Student: Which surface does this antibody Fv cover on its target, a DUF1876 domain-containing protein from Amycolatopsis?

Target: MTQQTRNWQFDVTMDHEPRRTRAQIVLRAPEGYEFSGVGLAHRSGPARVSGYLALGRAMSDLTEELLEAAMIELEVEADRVWSS

Starting design: VH: EVQLQQSGPELVQPGASVKISCKTSGYNYDILKYHWVKQSHGKSLEWIGGINNLNGFASYKQSFKDKATLTVDKSSSTAYMELNSLTSEDSAVYYCATDPLEYWGQGTLVTVSA VL: DILLTQSPAILSVSPGERVSFSCRASQSVSDYLHWFQQRINGSPRLLIEYASYPASGIPSRFSGSGSGTDFTLTINSVESEDIADYYCQQSKSSPLTFGSGTKLEIK

The predicted pose of the binder on its target:
């Protein structure tokens, strides 16, 4: 019985444009697959407020991509098992 | 200046396939995902699908799953959409766009003749 | 799929008038609602992102409001270059969907 720890990496980039903040997330799986999310927020008030909102939107976008990828992988595995 | 340059118009016979290209230049950010959108003559816009430029995974609107195939070539900053088994219902202008839908290509007219 | 219903289908106004476009979603999209302009023979142009935030380079006469299911695009003082079709689009859930559009005509 062995435990395997596989590390995933988040790279988060925040760009503060004159009127909006752009957050970008790249999530790298240990085997090299890269998932991403982008979020935008209009700059109104302190930069950290638009930063939180942009980042939150990027995280939501990434989450949907991950769930869709998981659904596709489950369908592929089901087809492989039933086709063999 | 960001540009998405699409391949030129296509006039094809029913049953044929077409492959539309979308080359991006001038973008200040890494391109993460492309979207493809259909617009039939004088009608609204219809999302076809999107493709992750980093890993090549595509998701499709259900009605396009057997019609469209999305691919990317990250090294050339080019996205592709192949449409198969064309019918007159596929005659439309097809757009590529960035994610978010901020920058759009000029559109590619596909005409399927009888 | 989230249905976006735009009304009216056609707006006909004089230059300088204030005009509003309506978009209603079949379920809440929070503020994940965006507005596009499409001139004849042109590509869609992003006007308003996240319900109320003008995109880069958009004239100040364009504004948006709303959240949840009811959204409005407003042109404060219409100009002749604003002749176009206007679409709303939601990004809350896949598949992304667009409204049927509203055509703006200038008298």
């Amino acid at each position: 019985m062995t435990q395997q720890t596989r590390n995933w990496q988040f790279d988060v980039t925040m760009d503060h444009e004159p009127r909006r903040t752009r957050a970008q997330i790249v999530l790298r799986a240990p085997e090299g697959y890269e998932f991403s999310g982008v979020g935008l927020a209009h700059r109104s008030g302190p930069a950290r407020v638009s930063g939180y909102l942009a980042l939150g939107r990027a995280m939501s976008d990434l989450t949907e991509e991950l769930l869709e990828a998981a659904m596709i992988e489950l369908e592929v595995e089901a087809d492989r098992v039933w086709s063999s | 200046e960001v540009q998405l340059q699409q391949s030129g118009p296509e006039l094809v016979q029913p049953g044929a396939s077409v492959k539309i290209s979308c080359k991006t230049s001038g973008y200040n950010y890494d391109i993460l995902k492309y979207h493809w959108v259909k617009q039939s003559h004088g009608k609204s816009l219809e999302w076809i699908g999107g493709i992750n430029n980093l890993n090549g995974f595509a998701s499709y609107k259900q009605s396009f799953k057997d019609k469209a195939t999305l691919t990317v070539d990250k090294s050339s900053s080019t996205a592709y959409m192949e449409l198969n088994s064309l019918t007159s219902e596929d005659s439309a202008v097809y757009y590529c766009a960035t994610d978010p839908l901020e920058y759009w290509g000029q559109g590619t007219l596909v005409t399927v003749s009888a | 799929d989230i249905l976006l219903t735009q009304s009216p289908a056609i707006l006909s106004v004089s230059p300088g008038e204030r005009v509003s476009f309506s978009c209603r979603a079949s379920q809440s999209v929070s503020d994940y609602l965006h507005w596009f302009q499409q001139r004849i023979n042109g590509s869609p142009r992003l006007l308003i992102e996240y319900a109320s935030y003008p995109a880069s380079g958009i004239p100040s006469r364009f504004s948006g409001s709303g959240s949840g299911t009811d959204f409005t695009l407003t042109i404060n003082s219409v100009e002749s270059e604003d002749i176009a079709d206007y679409y709303c689009q939601q990004s809350k859930s896949s598949p992304l969907t667009f409204g049927s559009g509203t055509k703006l005509e200038i008298k």

Tutor: It covers a face of strands and the neighbouring helical surface. Every structure and outcome here is a model's prediction, not a laboratory measurement. Numbering is sequential along each chain; binder residues are marked HC (heavy) or LC (light), and unmarked residues are the target's. Each step is compared with the baseline, the best design so far.

Student: What is your estimate for HC Leu54→Met, HC Asn55→Asp and HC Glu102→Asn together?

Tutor: They weaken binding, by this estimate. In the baseline, HC Leu54 rests on Val26 and Glu34, HC Asn55 hydrogen-bonds to Glu34's backbone, and HC Glu102 pairs with Arg20. The variant has no reliable pose. Losing that charge pair or adding an acid near Glu34 could each hurt.

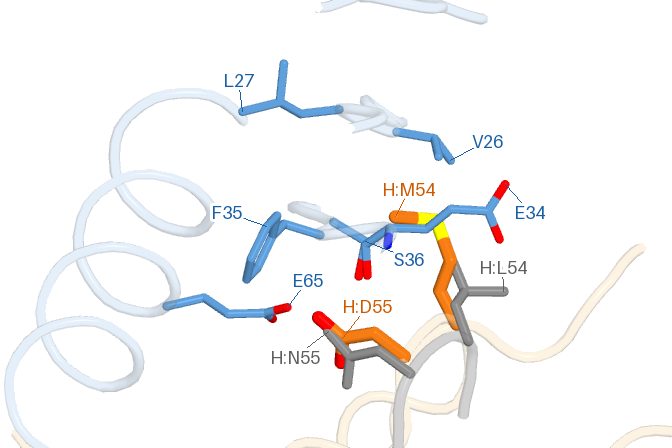
HC Leu54→Met and HC Asn55→Asp overlaid on the baseline pose near Glu34, with old side chains gray, new ones orange and target residues blue. Here and below, any dashes link polar atoms that lie close in one sampled model; the text follows the consensus of the predictions, so the two can differ.

Student: Do HC Tyr29→Gly, HC Phe57→Tyr and LC Tyr53→Arg raise, lower or preserve binding?

Tutor: They lower predicted binding, and the pose becomes uncertain. HC Tyr29 lies against Asp15 and Arg22 and hydrogen-bonds to Glu17, which glycine's missing side chain cannot do. HC Phe57 on Ala69 and LC Tyr53 on His42 also change, so the blame cannot be assigned.

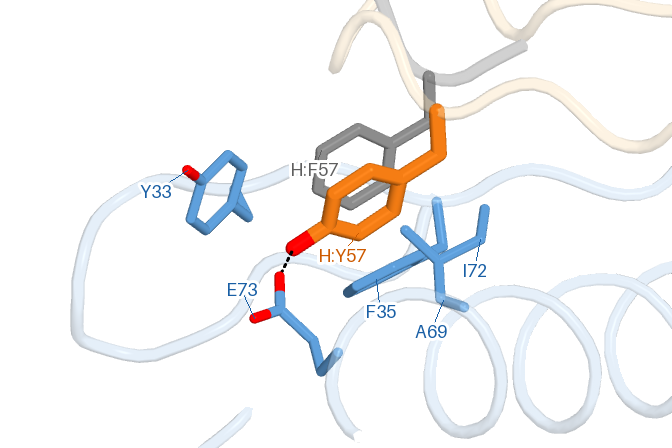
HC Phe57→Tyr near Ala69 and Ile72.

Student: Do HC Leu32→Gln, HC Lys33→His and LC Glu49→Ile weaken the interaction?

Tutor: Yes, the model expects so, and offers no dependable pose. HC Leu32 originally contacts Gln24 and Ser36, while HC Lys33 and LC Glu49 form salt bridges with Glu65 and Arg20. Removing both charges plausibly contributes.

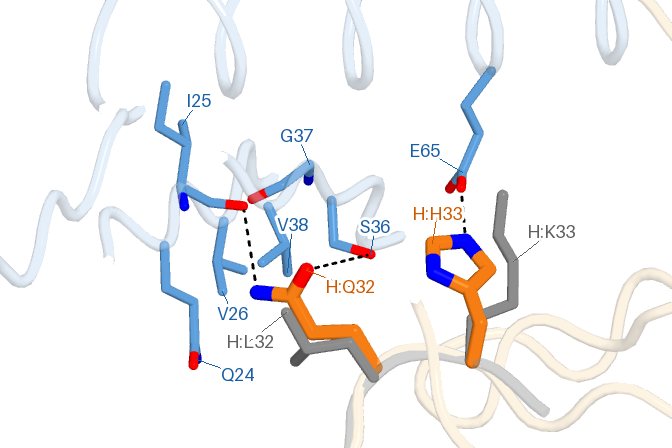
HC Leu32→Gln and HC Lys33→His near Gln24, Ser36 and Glu65.

Student: Would HC Phe57→Leu with LC Ala55→Leu be preferred over the baseline?

Tutor: Yes, it is predicted to bind better, and both carry forward. In CDR-H2, HC Leu57 keeps Ala69 and adds Ile72, perhaps fitting this nonpolar helical patch better than a ring. LC Glu49 gains a hydrogen bond to His42. LC position 55 makes no lasting contact either way, but could act indirectly.

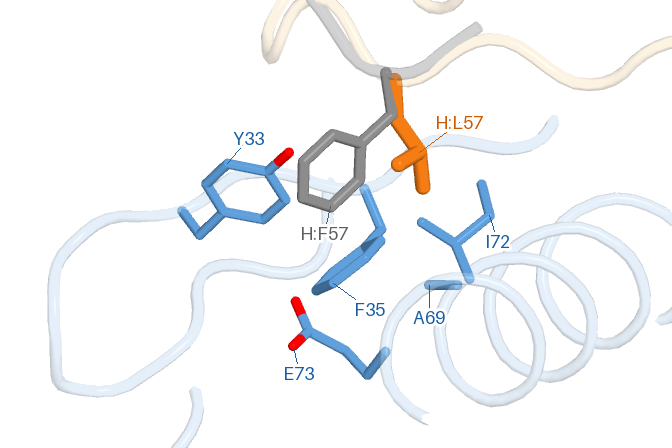
HC Phe57→Leu beside Ala69 and Ile72.

Student: How do you estimate HC Asp30→Tyr, HC Asn53→Pro and HC Pro100→Asn affect binding?

Tutor: They strengthen it, by this estimate, and all join the baseline. HC position 30 goes from grazing Arg22 and Gln24 to a backbone hydrogen bond with Gln24. HC Asn100 keeps proline's contact with Leu40, and HC position 53 still has no steady partner. HC Asn52 and HC Asn55 gain hydrogen bonds to Ser36 and Glu65 respectively, and HC Asp99 no longer crowds the like-charged Asp61, though LC Tyr32 loses Arg57. No single mutation can take the credit.

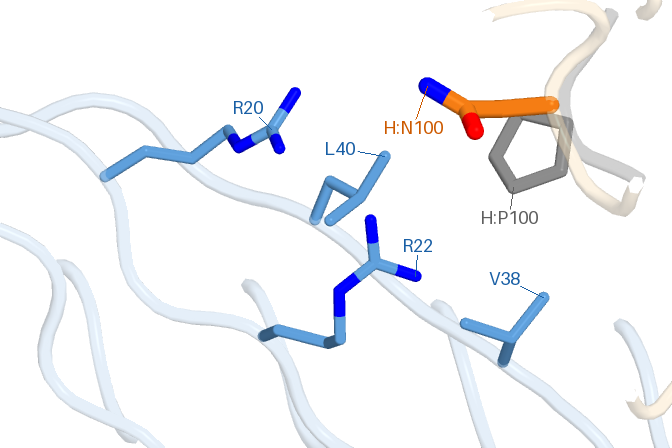
HC Pro100→Asn near Val38 and Leu40.

Student: Does LC Ser56→Trp raise, lower or preserve binding?

Tutor: It preserves predicted binding, and the baseline stays. Serine only brushes Arg19, whereas tryptophan lies against it. Extra contact with this loop apparently adds little.

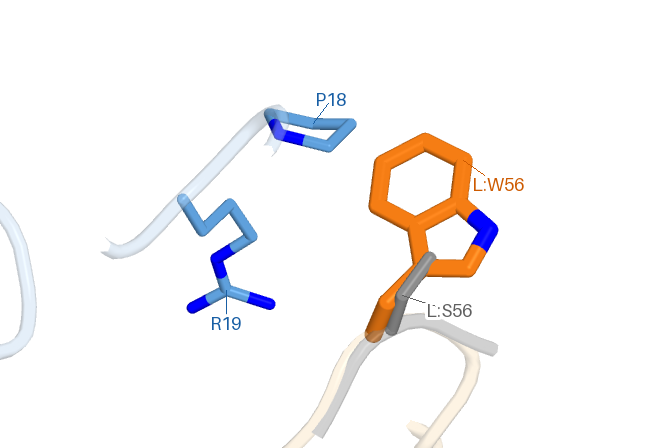
LC Ser56→Trp beside Pro18 and Arg19.

Student: Does HC Asn100→Arg weaken the interaction?

Tutor: Yes, greatly, in the prediction. This CDR-H3 residue trades Leu40 for Val38 and a salt bridge with Asp61. Meanwhile HC Tyr29 and HC Tyr30 lose Gln24, and HC Asn55 loses packing against Glu34. A long cation near Arg20 and Arg22 may unsettle a site that accommodates compact proline or asparagine.

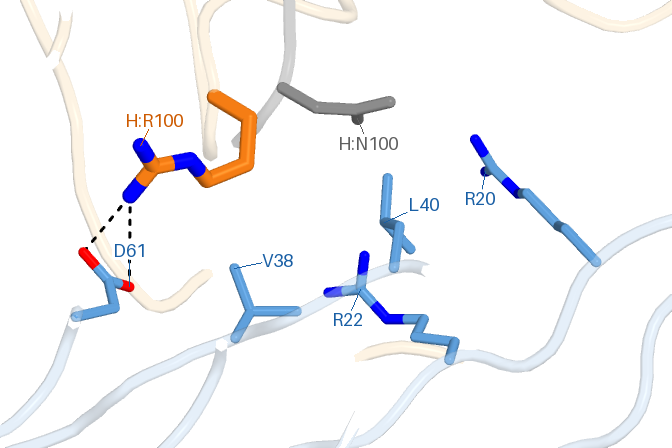
HC Asn100→Arg among Arg20, Arg22, Leu40 and Asp61.

Student: Would HC Leu57→His be preferred?

Tutor: No, neither is expected to bind better, so leucine stays. Histidine keeps Ala69 but drops leucine's contact with Glu65, and neighbouring contacts with Gln24, Val26 and Glu34 fade. The contacts don't explain the tie.

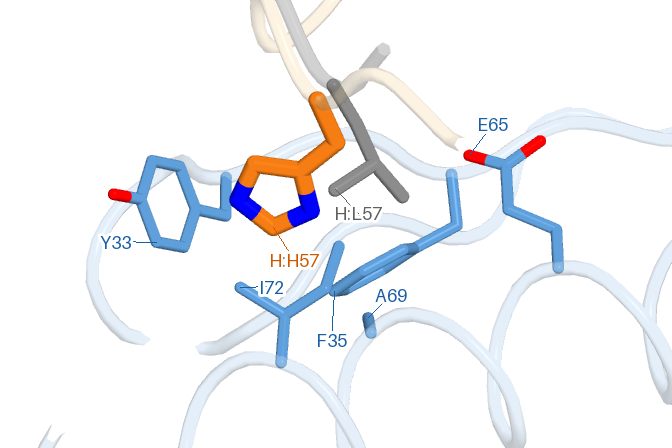
HC Leu57→His near Glu65, Ala69 and Ile72.

Student: What is your estimate for HC Leu32→Tyr?

Tutor: It strengthens binding, by this estimate, and is kept. This CDR-H1 side chain moves from Gln24 and Ser36 to Val38, where a broad ring may cover nonpolar surface well. HC Lys65 also gains a salt bridge with Glu75, while HC Tyr29 and HC Tyr30 let go of Gln24.

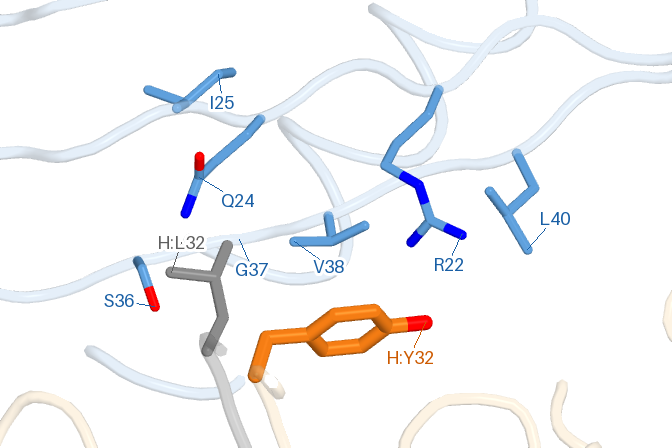
HC Leu32→Tyr near Gln24, Ser36 and Val38.

Student: Which way does HC Ala58→Thr move binding?

Tutor: Predicted binding holds level, so alanine stays. Both residues merely skim Glu68 and Ile72, and a new contact between LC Tyr50 and Leu40 brings no clear benefit.

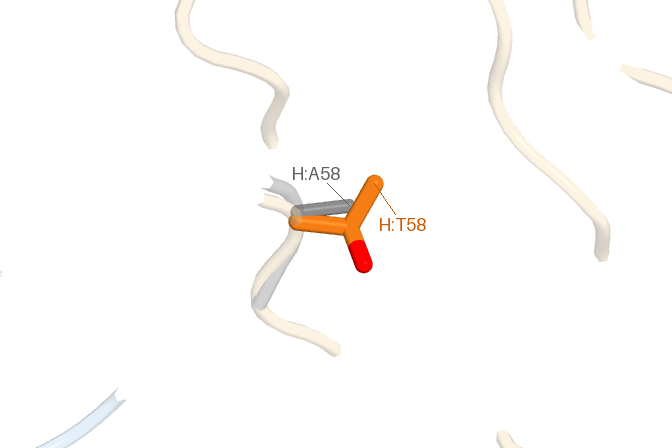
HC Ala58→Thr, with no target residue close enough to draw.

Student: Does HC Tyr34→Val weaken the interaction?

Tutor: No, the modelled interaction tightens, and valine enters the baseline. Neither residue holds the target directly, so the smaller side chain may reposition CDR-H1. HC Ile31 gains Val26 and a backbone hydrogen bond to Arg22, and HC Tyr29 settles on Asp15. The recent Val38 and Glu75 contacts disappear, so they seem dispensable.

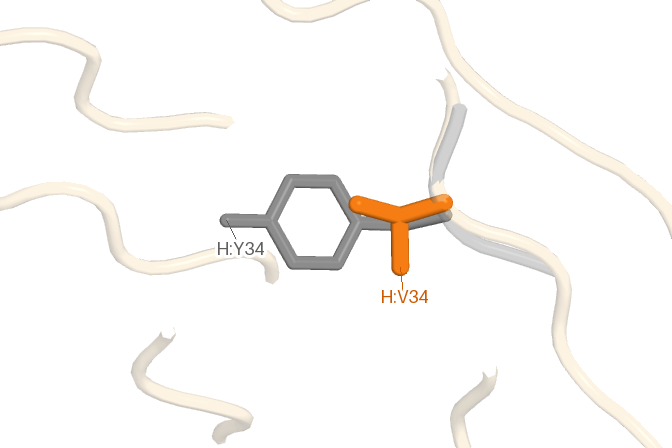
HC Tyr34→Val, with no target residue within drawing range.

Student: Would HC Leu54→Trp with LC Tyr53→Leu be preferred?

Tutor: No, the baseline is predicted to bind far better, and the variant cannot be placed reliably. HC Leu54 sits against Glu34, where tryptophan may be too bulky. LC Tyr53 covers His42 and Ser44 and hydrogen-bonds to Ser44, which leucine's side chain cannot do. Either could be responsible.

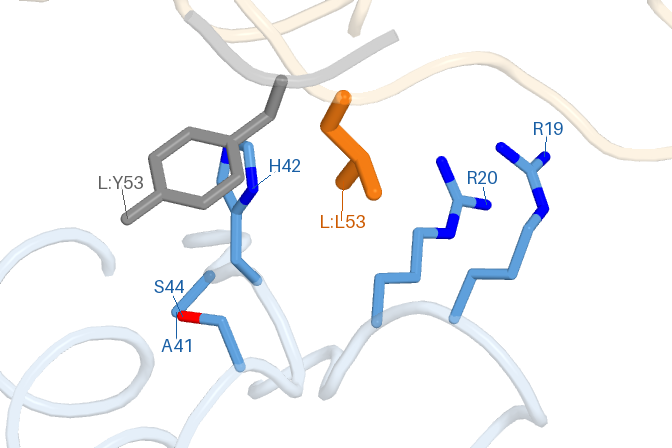
LC Tyr53→Leu beside His42 and Ser44.

Student: What do you estimate for HC Tyr30→Asp?

Tutor: It strengthens binding, by this estimate, so the original aspartate returns to the baseline. Neither residue has a steady contact now, but HC Leu54 gains Phe35 and Ser36, suggesting an indirect effect. A mutation accepted within a group need not stay useful.

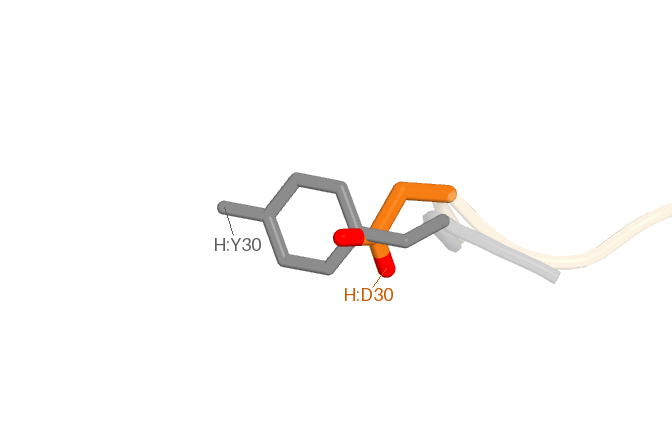
HC Tyr30→Asp, with no target residue near enough to show.

Student: Does HC Asn52→Phe raise, lower or preserve binding?

Tutor: It lowers predicted binding sharply, leaving no trustworthy pose. Asparagine hydrogen-bonds to both Ser36 and Glu65, linking strand and helix. Phenylalanine cannot make those bonds and probably crowds this polar spot.

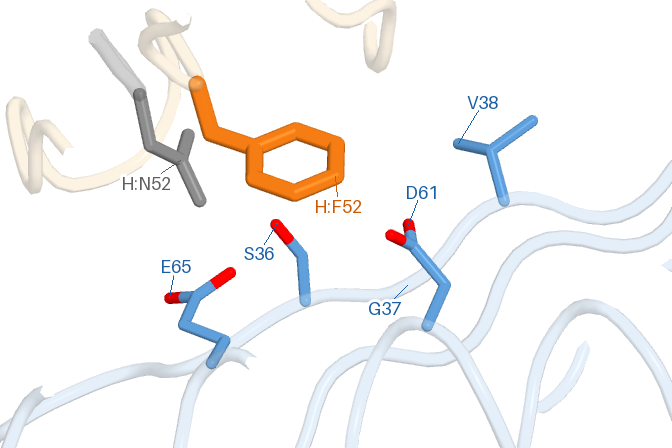
HC Asn52→Phe near Ser36 and Glu65.

Student: Do HC Tyr29→Phe, HC Leu54→Met and HC Asn55→Arg weaken the interaction?

Tutor: Yes, severely, the model suggests. Without its hydroxyl, HC position 29 loses the Glu17 bond, and its packing goes too. HC Met54 keeps leucine's contacts and adds Val26. HC Arg55 lies along Tyr33, Glu34 and Phe35 but forfeits asparagine's hydrogen bonds to Glu34 and Glu65. HC Tyr32 gains Arg22 and Gln24, yet HC Ile31 loses Arg22 and Val26, and HC Lys33 loses Glu65. The added packing seemingly cannot replace the polar links, though no mutation is isolated.

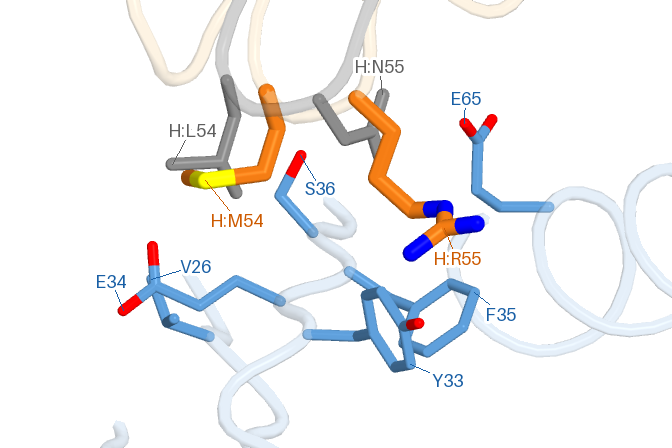
HC Leu54→Met and HC Asn55→Arg along Tyr33, Glu34 and Phe35.

Student: Would HC Asp99→Thr be preferred?

Tutor: No, the baseline is expected to bind better. Aspartate only just reaches Arg22 and Val38, and threonine has no steady contact. HC Ile31 also loses its Arg22 bond, and HC Leu54 loses Ser36. The negative charge may help hold the loops near Arg22.

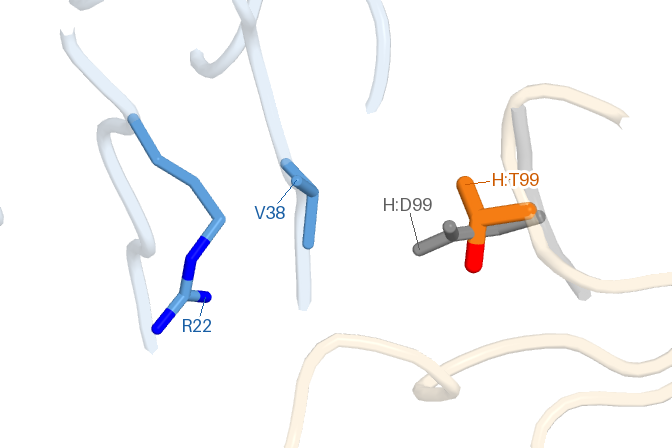
HC Asp99→Thr near Arg22 and Val38.

Student: Which design is best overall?

Tutor: The current baseline, predicted to bind far better than the start, with a confidently modelled interface. It carries HC Leu32→Tyr, HC Tyr34→Val, HC Asn53→Pro, HC Phe57→Leu, HC Pro100→Asn and LC Ala55→Leu.

Final design: VH: EVQLQQSGPELVQPGASVKISCKTSGYNYDIYKVHWVKQSHGKSLEWIGGINPLNGLASYKQSFKDKATLTVDKSSSTAYMELNSLTSEDSAVYYCATDNLEYWGQGTLVTVSA VL: DILLTQSPAILSVSPGERVSFSCRASQSVSDYLHWFQQRINGSPRLLIEYASYPLSGIPSRFSGSGSGTDFTLTINSVESEDIADYYCQQSKSSPLTFGSGTKLEIK

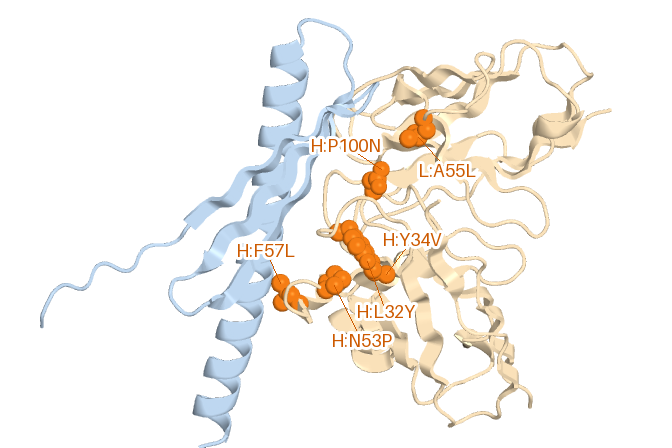
The final complex, with the target pale blue, the binder pale orange and changed side chains as orange spheres.

Student: So what does this target want from a binder?

Tutor: The predictions favor matched charges: HC Lys33 facing Asp61 and Glu65, HC Glu102 and LC Glu49 facing Arg20, and LC Asp31 facing Arg57. They favor small hydrogen-bonding amides at HC positions 52 and 55, and tyrosines at HC position 29 and LC position 53 that both pack and hydrogen-bond. Moderate nonpolar side chains suit HC Ile31 on Val26, HC Leu54 along Glu34 to Ser36, and HC Leu57 on Ala69, where histidine is tolerated. Among these, only HC positions 52 and 57 are changed alone, so the rest is less certain.

Away from the main contacts, the predictions favor HC Asp30, HC Tyr32, HC Val34 and HC Asp99. They argue against phenylalanine at HC position 52, arginine in place of the compact HC Asn100, and trading established hydrogen bonds for extra bulk.